The target was a DUF2479 domain-containing protein. Its binding site lay mainly along beta strands, with neighbouring loops at the edges, and the design set against it was a 92-residue minibinder.

Target sequence: MQAGEWGFANFRKVKGDTDVEKPIINSIYFTKKDEHNPLLTFPVKSGKSVIDIHVQVINFTLGKHVLTVSITDQNGNIKLQPSQQTLDASSLKTVGSYGIVDATLFVVFDSSELNGVSRLKFDISFDDAVEATAYLYISREANND

Starting binder: MSAKTFVKLGLNDPDYQFRKIKAAVEAAKEKEGIESWEVIRDGDEVYLRINGRLYRAKAYISESPDYEDFMDNAFPARLDGQWVVVDLIPVD

Structure prediction before any mutation:
């Protein structure tokens, strides 16, 4: 009897079998600057409009990532060229081995930049892995009573 | 046009905010005339006391040190090859 053969057939090490889950853009919603109520329609006034873009991303690794945002209007006119922000997720909260984050970005438009704009299309990507699209309607309030 | 880039990215994790704001003050205190300061975490909110006055604080990553007119009390800091803008809202 060869006492040293007690299971050697399973010598394959499966340690480090690391299939990384794909990130998920779990939510995109809009508010006025520093407000909590989600909007489907943003009221544009004279001066500047500050749109808070809330993006929740889950299921990502705890390293460096790139969040990309671009904005077009209902006619395809570019209102924001693709803009990248690098984030270092090394110390964010996790569920299991994967990070979760609630992020706020803001963009500023002069009211004149939104003339004739009825709807903004926000294209958001997280790394090259996932993309999501959300829309925000524009309403213009009367400013001369 | 003012909308050629999005302006700033803020991560809402309060542990991240606490550390980022603390580092930003350390980097900018001499330039900004900050002589006494304390970063305070209270639940999900982060505050910054500067020279006796209390502010609710949030750090944003930015491609430039510039900040918007509506950010009356903000200051920029250079951290790890990035700009960080700390927005300060007075607490009443």
């Amino acid at each position: 009897m060869q006492a040293g053969e007690w299971g050697f057939a399973n010598f394959r090490k499966v340690k480090g079998d690391t299939d990384v889950e794909k990130p998920i853009i779990n939510s995109i919603y809009f508010t006025k600057k520093d407000e909590h109520n989600p909007l489907l329609t943003f009221p544009v006034k004279s001066g500047k409009s500050v749109i808070d873009i809330h993006v929740q991303v889950i299921n990502f690794t705890l390293g460096k990532h790139v969040l990309t945002v671009s904005i077009t209007d209902q006619n395809g006119n570019i209102k924001l060229q693709p803009s990248q922000q690098t984030l270092d997720a090394s110390s964010l909260k996790t569920v299991g081995s994967y990070g979760i984050v609630d992020a706020t970005l803001f963009v500023v438009f002069d009211s004149s930049e939104l003339n004739g704009v009825s709807r903004l299309k926000f294209d958001i990507s997280f790394d090259d892995a996932v993309e999501a699209t959300a829309y925000l309607y524009i309403s213009r309030e009367a400013n001369n009573d | 046009m003012s909308a050629k880039t999005f302006v700033k990215l803020g991560l809402n994790d309060p542990d991240y905010q606490f550390r980022k704001i603390k580092a930003a003050v350390e980097a900018a205190k001499e330039k900004e005339g900050i002589e006494s300061w304390e970063v305070i975490r209270d639940g999900d909110e982060v505050y910054l006391r500067i020279n006796g006055r209390l502010y609710r604080a949030k750090a944003y990553i930015s491609e430039s040190p510039d900040y918007e007119d509506f950010m009356d009390n903000a200051f920029p800091a250079r951290l790890d090859g990035q700009w960080v803008v700390v927005d300060l809202i007075p607490v009443d």

Nothing was tested at the bench; all structures and all effects on binding were computed. Each candidate carried one or more replacements in the binder and was compared with the baseline, the best design up to that point.

At the start, the binder's first strand paired with the target strand running from Asp102 to Phe106, while the binder's Phe70 and Met71 lay against target Phe106.

## Candidate 1

Phenylalanine 6 to arginine scored above the starting design. The phenylalanine, in the first strand, had only grazed the target's Phe106 and Val107, whereas arginine formed a salt bridge with target Glu113. A charged side chain seemed to suit this position near an acidic residue. Arg6 entered the baseline.

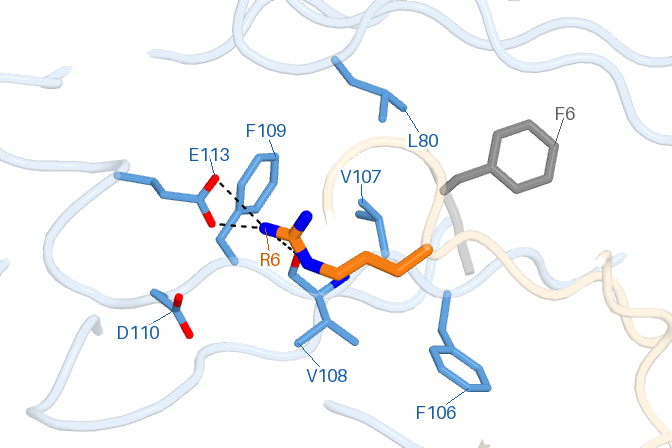
Phenylalanine 6 to arginine near target Phe106, Val107 and Glu113, with the old side chain gray, the new one orange and target residues blue. The close-ups each come from a single predicted structure, whose polar contacts are dashed; the description keeps to bonds found in a majority of the models.

## Candidate 2

Lysine 8 to glutamate with leucine 11 to phenylalanine underperformed in silico. Position 8 kept its backbone hydrogen bond and packing with target Phe106. Phe11 still met the target's Leu87, Leu92 and Val101 but lost Ala103, and the binder's neighbouring Asp13 lost its contacts. The ring may have fitted less well than leucine, though the charge reversal could also have mattered.

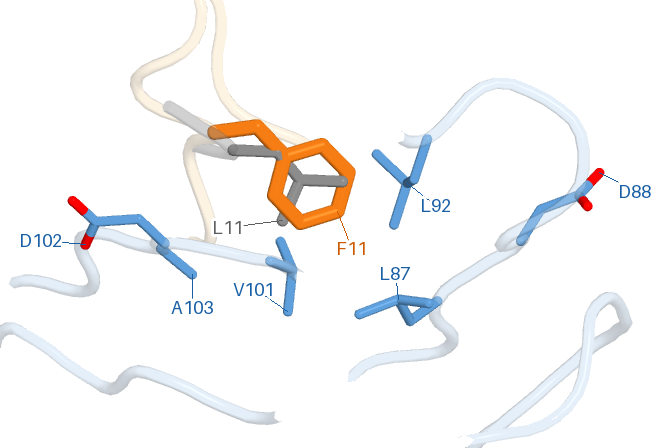
Leucine 11 to phenylalanine among target Leu87, Leu92, Val101 and Ala103.

## Candidate 3

For arginine 6 to leucine with methionine 71 to valine, the predicted effect was negative. Leu6 made a backbone hydrogen bond with target Val108 but gave up the salt bridge. In its loop, the shorter Val71 no longer reached target Phe106. Either loss could have been responsible.

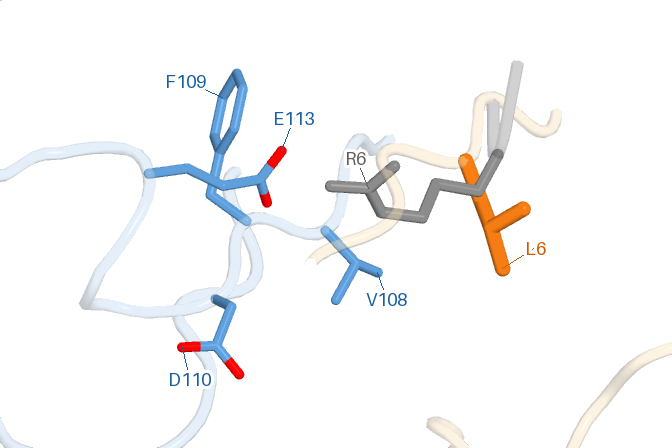
Arginine 6 to leucine beside target Val108 and Glu113.

## Candidate 4

Threonine 5 to isoleucine, lysine 8 to alanine, glycine 10 to alanine and tyrosine 67 to phenylalanine together outperformed the baseline in silico. Position 5 had no lasting target contact before or after, and both alanines preserved the strand's backbone bonds to target Phe106 and Thr104. Phe67, in the second helix, packed against target Phe106, which the tyrosine had not done. Added nonpolar contact and a less flexible strand were plausible reasons, but no replacement was isolated. All four were carried forward.

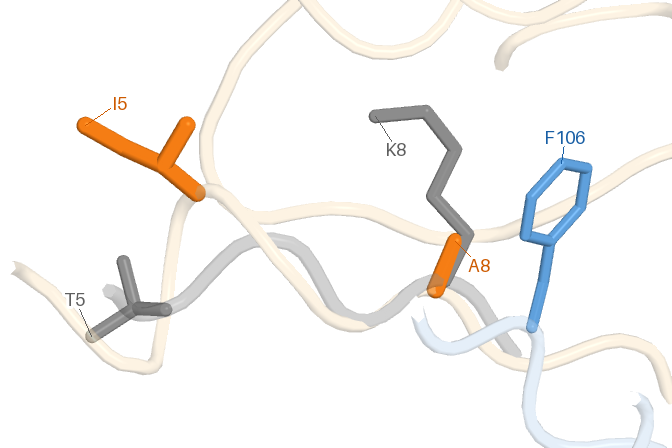
Threonine 5 to isoleucine and lysine 8 to alanine, with target Phe106.

## Candidate 5

Alanine 8 to valine with phenylalanine 70 to lysine scored far below the baseline. Val8 kept alanine's contacts. Phe70, in the second helix, had rested on the target's Lys48, Phe106 and Val108, while lysine only brushed Val50 and Val108. Exchanging a ring for a positive charge on this largely nonpolar patch, close to a target lysine, was the likelier cause.

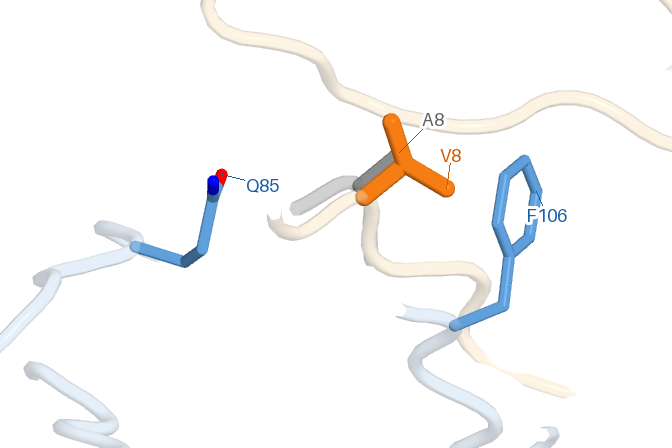
Alanine 8 to valine, with target Gln85 and Phe106.

## Candidate 6

Arginine 6 to histidine with leucine 9 to glutamine was predicted to be harmful. In this baseline Arg6 held the target through a backbone bond to Val108, which histidine retained. Leu9, in the first strand, had packed against target Gln85 and Leu105, but glutamine made only glancing contacts. A polar amide probably suited this leucine-lined groove poorly.

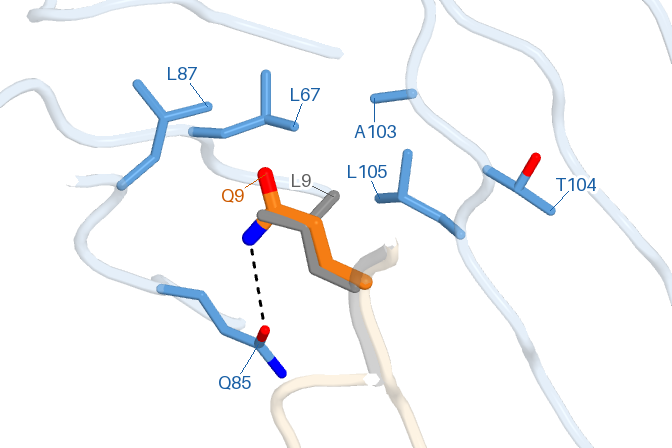
Leucine 9 to glutamine near target Leu67, Gln85, Leu87 and Leu105.

## Candidate 7

Glutamate 68 to isoleucine scored about level with the baseline. Neither side chain at this second-helix position held a steady contact with the target, so its chemistry seemed to matter little. The baseline kept glutamate.

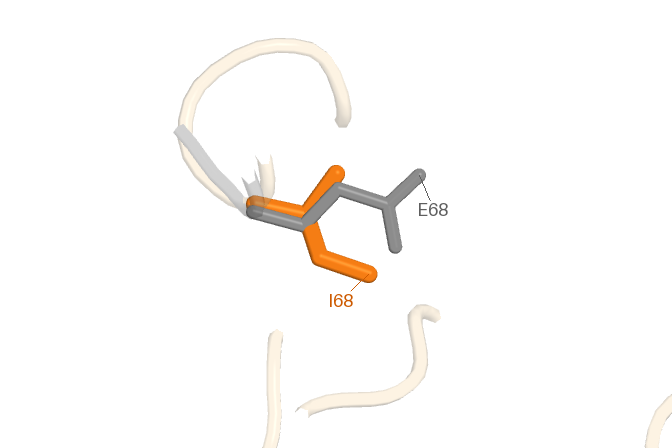
Glutamate 68 to isoleucine, with no target residue close enough to be drawn.

## Candidate 8

The predicted effect of leucine 9 to valine, asparagine 12 to histidine, aspartate 13 to lysine and tyrosine 60 to leucine was strongly negative. Val9 still occupied the groove, and Leu60 still met target Phe106. In the loop after the first strand, His12 lost one of asparagine's hydrogen bonds to target Asp102. Lys13 gave up aspartate's packing on target Leu92 and its bond to the backbone of Lys93, and the binder's Tyr16 also left Leu92. A loosened loop may have accounted for much of the decline.

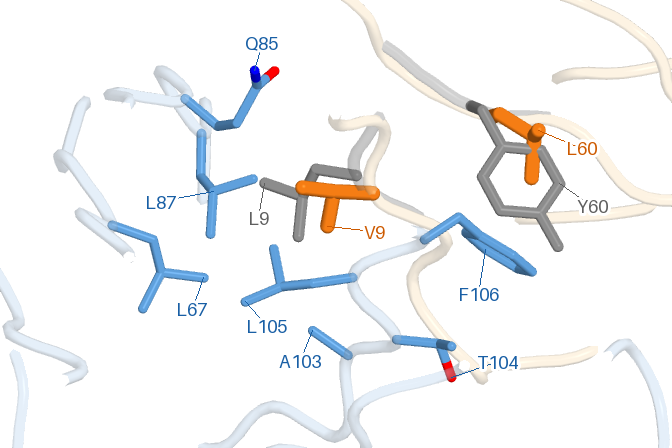
Leucine 9 to valine and tyrosine 60 to leucine, with target Gln85, Leu87, Leu105 and Phe106.

## Candidate 9

Alanine 8 to phenylalanine with aspartate 13 to leucine underperformed badly in silico. The ring gained no new partner beyond target Phe106. Leu13 lay against target Leu92 and Lys93 but could not make aspartate's hydrogen bond. The binder's Arg6 and Val7 also lost contacts with target Val108 and Val107, suggesting that the strand was disturbed at both ends.

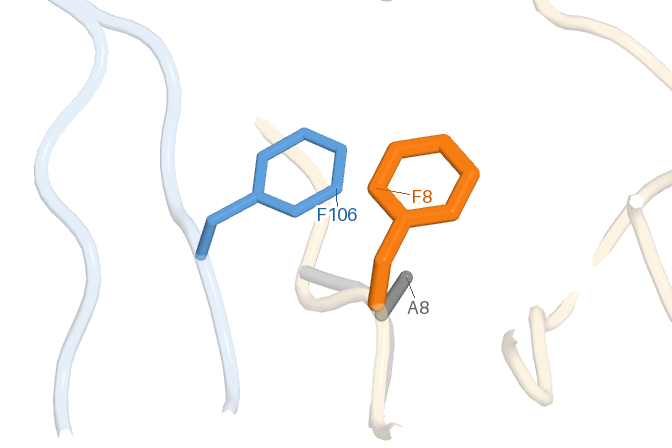
Alanine 8 to phenylalanine beside target Phe106.

## Candidate 10

Alanine 3 to lysine, valine 7 to alanine, alanine 8 to proline and leucine 9 to asparagine scored well below the baseline. Lys3 gained a salt bridge with target Glu113, but Ala7 lost valine's packing on target Val69, Leu80 and Val107, and Asn9 kept only Leu105. Proline, which has no amide hydrogen, lost the backbone bond to target Phe106. One new charge pair apparently could not repay so much damage to the strand.

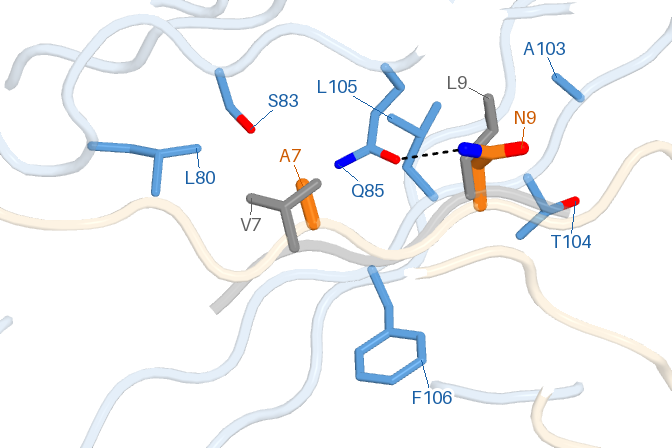
Valine 7 to alanine and leucine 9 to asparagine, with target Leu80, Gln85 and Leu105.

## Candidate 11

Alanine 3 to leucine with arginine 6 to leucine was predicted to be harmless, though no improvement. Leu3 newly touched target Asp110 and Glu113, and Leu6 kept the backbone bond to target Val108 while adding packing. Arginine was thus not indispensable here, which hinted that losing Met71 had hurt candidate 3, although the backgrounds differed. Neither leucine was kept.

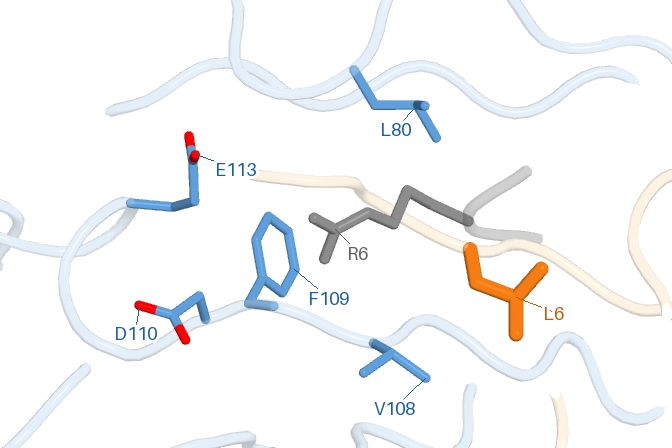
Arginine 6 to leucine near target Leu80, Val108 and Glu113.

## Candidate 12

Asparagine 12 to aspartate with methionine 71 to lysine scored below the baseline. Asp12 lost a hydrogen bond and placed a negative charge beside target Asp102. Lys71 traded packing on target Phe106 for a salt bridge with Asp34, while the binder's Phe70 slipped off target Lys48 and Val108. Both repulsion and lost packing could have contributed.

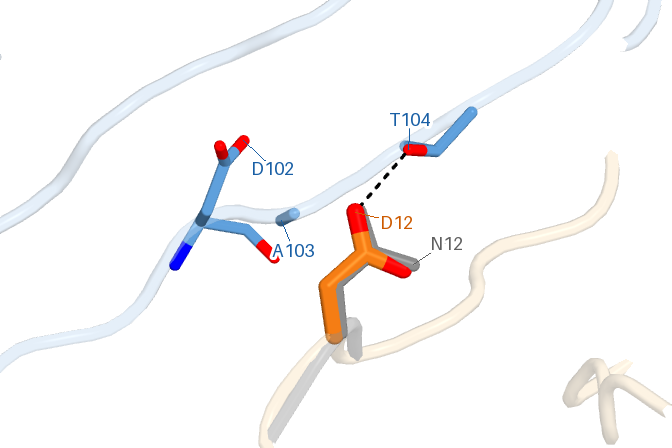
Asparagine 12 to aspartate beside target Asp102 and Thr104.

## Candidate 13

With alanine 8 to phenylalanine, alanine 10 to serine, lysine 22 to arginine and phenylalanine 67 to tyrosine, the predicted effect was negative. Positions 8 and 10 kept their backbone bonds, and position 22, in the first helix, stayed clear of the target. Tyr67 lost the contact with target Phe106, and, as in candidate 9, the binder's Val7 left target Val107. Bulk at position 8 may have shifted the strand in both cases.

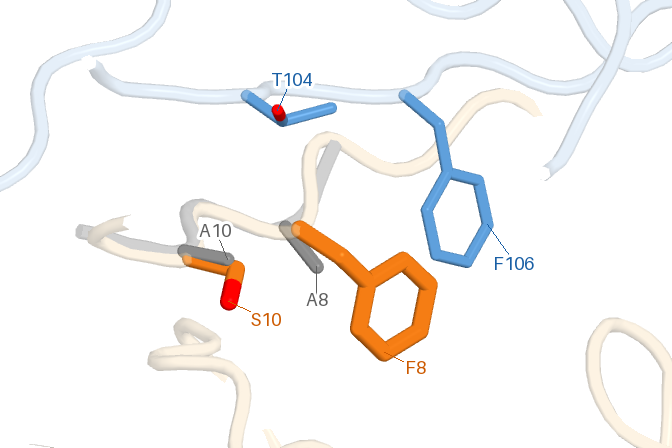
Alanine 8 to phenylalanine and alanine 10 to serine, with target Thr104 and Phe106.

## Candidate 14

Glutamate 32 to leucine with serine 62 to alanine was predicted to be helpful. Neither position, in the first helix and fourth strand respectively, had steady target contact before or after, although the binder's Phe70 regained target Val50. The contacts did not clearly explain the gain, which might have come from the binder's own fold. Both replacements joined the baseline.

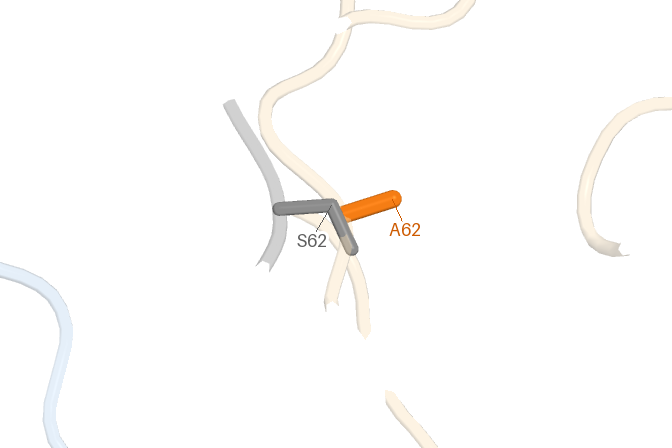
Serine 62 to alanine, with no target residue close enough to be drawn.

## Candidate 15

Valine 85 to isoleucine had an essentially neutral predicted effect. This conservative replacement in the sixth strand neither made nor broke a target contact, and valine stayed.

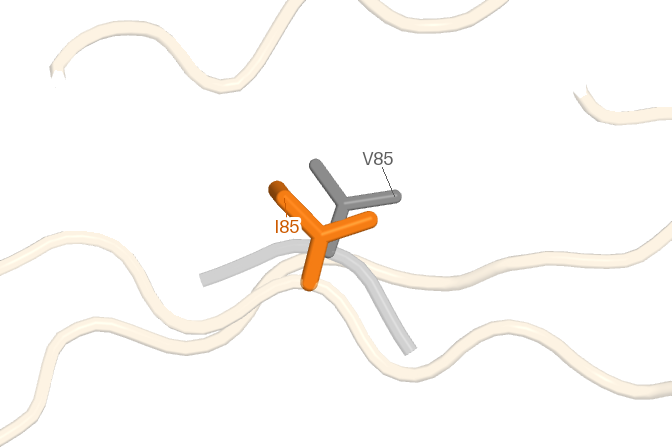
Valine 85 to isoleucine, with no target residue close enough to be drawn.

## Candidate 16

Isoleucine 5 to leucine, leucine 9 to proline, alanine 10 to arginine and aspartate 69 to glutamate underperformed in silico. Leu5 reached target Phe106, Arg10 added packing on Thr104, and Glu69 formed a salt bridge with Lys48. Pro9 kept leucine's partners. The contacts did not explain the decline, though proline may have strained the strand.

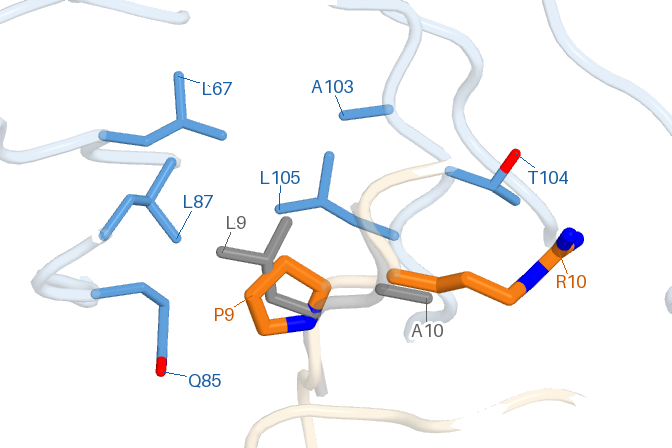
Leucine 9 to proline and alanine 10 to arginine, with target Gln85, Leu87, Thr104 and Leu105.

## Candidate 17

Arginine 6 to phenylalanine scored far below the baseline. The ring kept the backbone bond to target Val108 and added packing there, but the binder's Phe70 and Met71 lost target Val50 and Lys33. As in candidate 1, arginine was preferred. Since leucine had been tolerated in candidate 11, the trouble was perhaps the ring's bulk more than the missing charge.

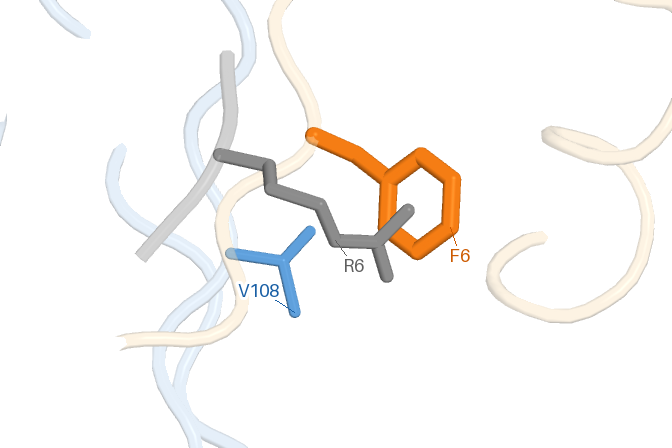
Arginine 6 to phenylalanine beside target Val108.

## Candidate 18

Alanine 3 to glutamate, lysine 4 to tyrosine, isoleucine 5 to asparagine and arginine 6 to glutamine were together predicted to be harmful. The first three made no lasting target contact, and Gln6 kept the backbone bond to target Val108. Farther along, the binder's Leu9 lost target Leu87 and its Phe70 lost Val50, suggesting a small shift that could not be assigned to one replacement.

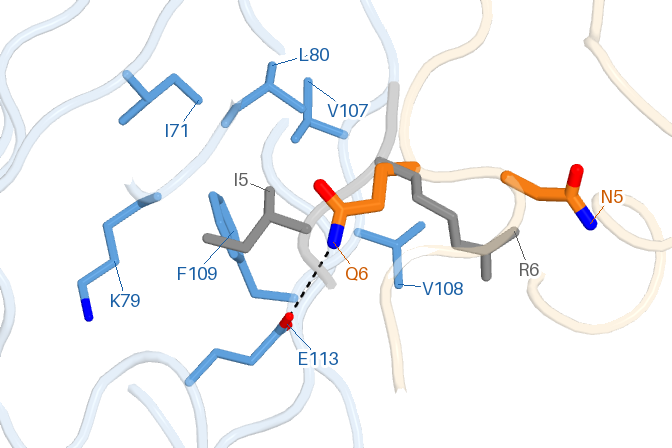
Arginine 6 to glutamine and isoleucine 5 to asparagine, with target Leu80, Val108 and Glu113.

## The final design

Candidate 14 was the best overall and scored far above the start, with a confidently predicted interface. It carried Ile5, Arg6, Ala8, Ala10, Leu32, Ala62 and Phe67. Neither the early Arg6 salt bridge nor the Phe67 packing remained a steady contact in its model.

Final binder: MSAKIRVALALNDPDYQFRKIKAAVEAAKEKLGIESWEVIRDGDEVYLRINGRLYRAKAYIAESPDFEDFMDNAFPARLDGQWVVVDLIPVD

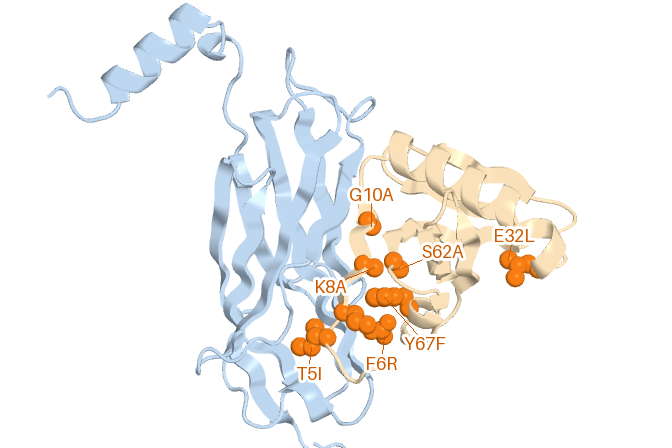
The final complex, with the target pale blue, the binder pale orange and side chains differing from the start as orange spheres.

## What the target wanted

The predictions favored an unbroken binder strand, with positions 6, 8, 10 and 12 hydrogen-bonded to the backbone of target Val108, Phe106, Thr104 and Asp102. The best design had arginine at 6 and small alanines at 8 and 10. Between them, aliphatic Val7, Leu9 and Leu11 covered the target's Leu80, Val107, Leu87, Leu105 and Val101. The following loop did best with neutral Asn12 beside target Asp102 and with Asp13 bonded to the backbone of target Lys93. Around target Phe106, the predictions favored the binder's aromatic Tyr60 and Phe70 and its long, nonpolar Met71.

The clearest thing to avoid was phenylalanine at binder position 6. Other warnings came only from combined replacements: proline in the strand, rings at 8 or 11, polar residues at 9, an acid at 12, loss of Asp13, and lysine at 70 or 71. New salt bridges at the rim did not rescue the predicted binding of candidates that disturbed this core.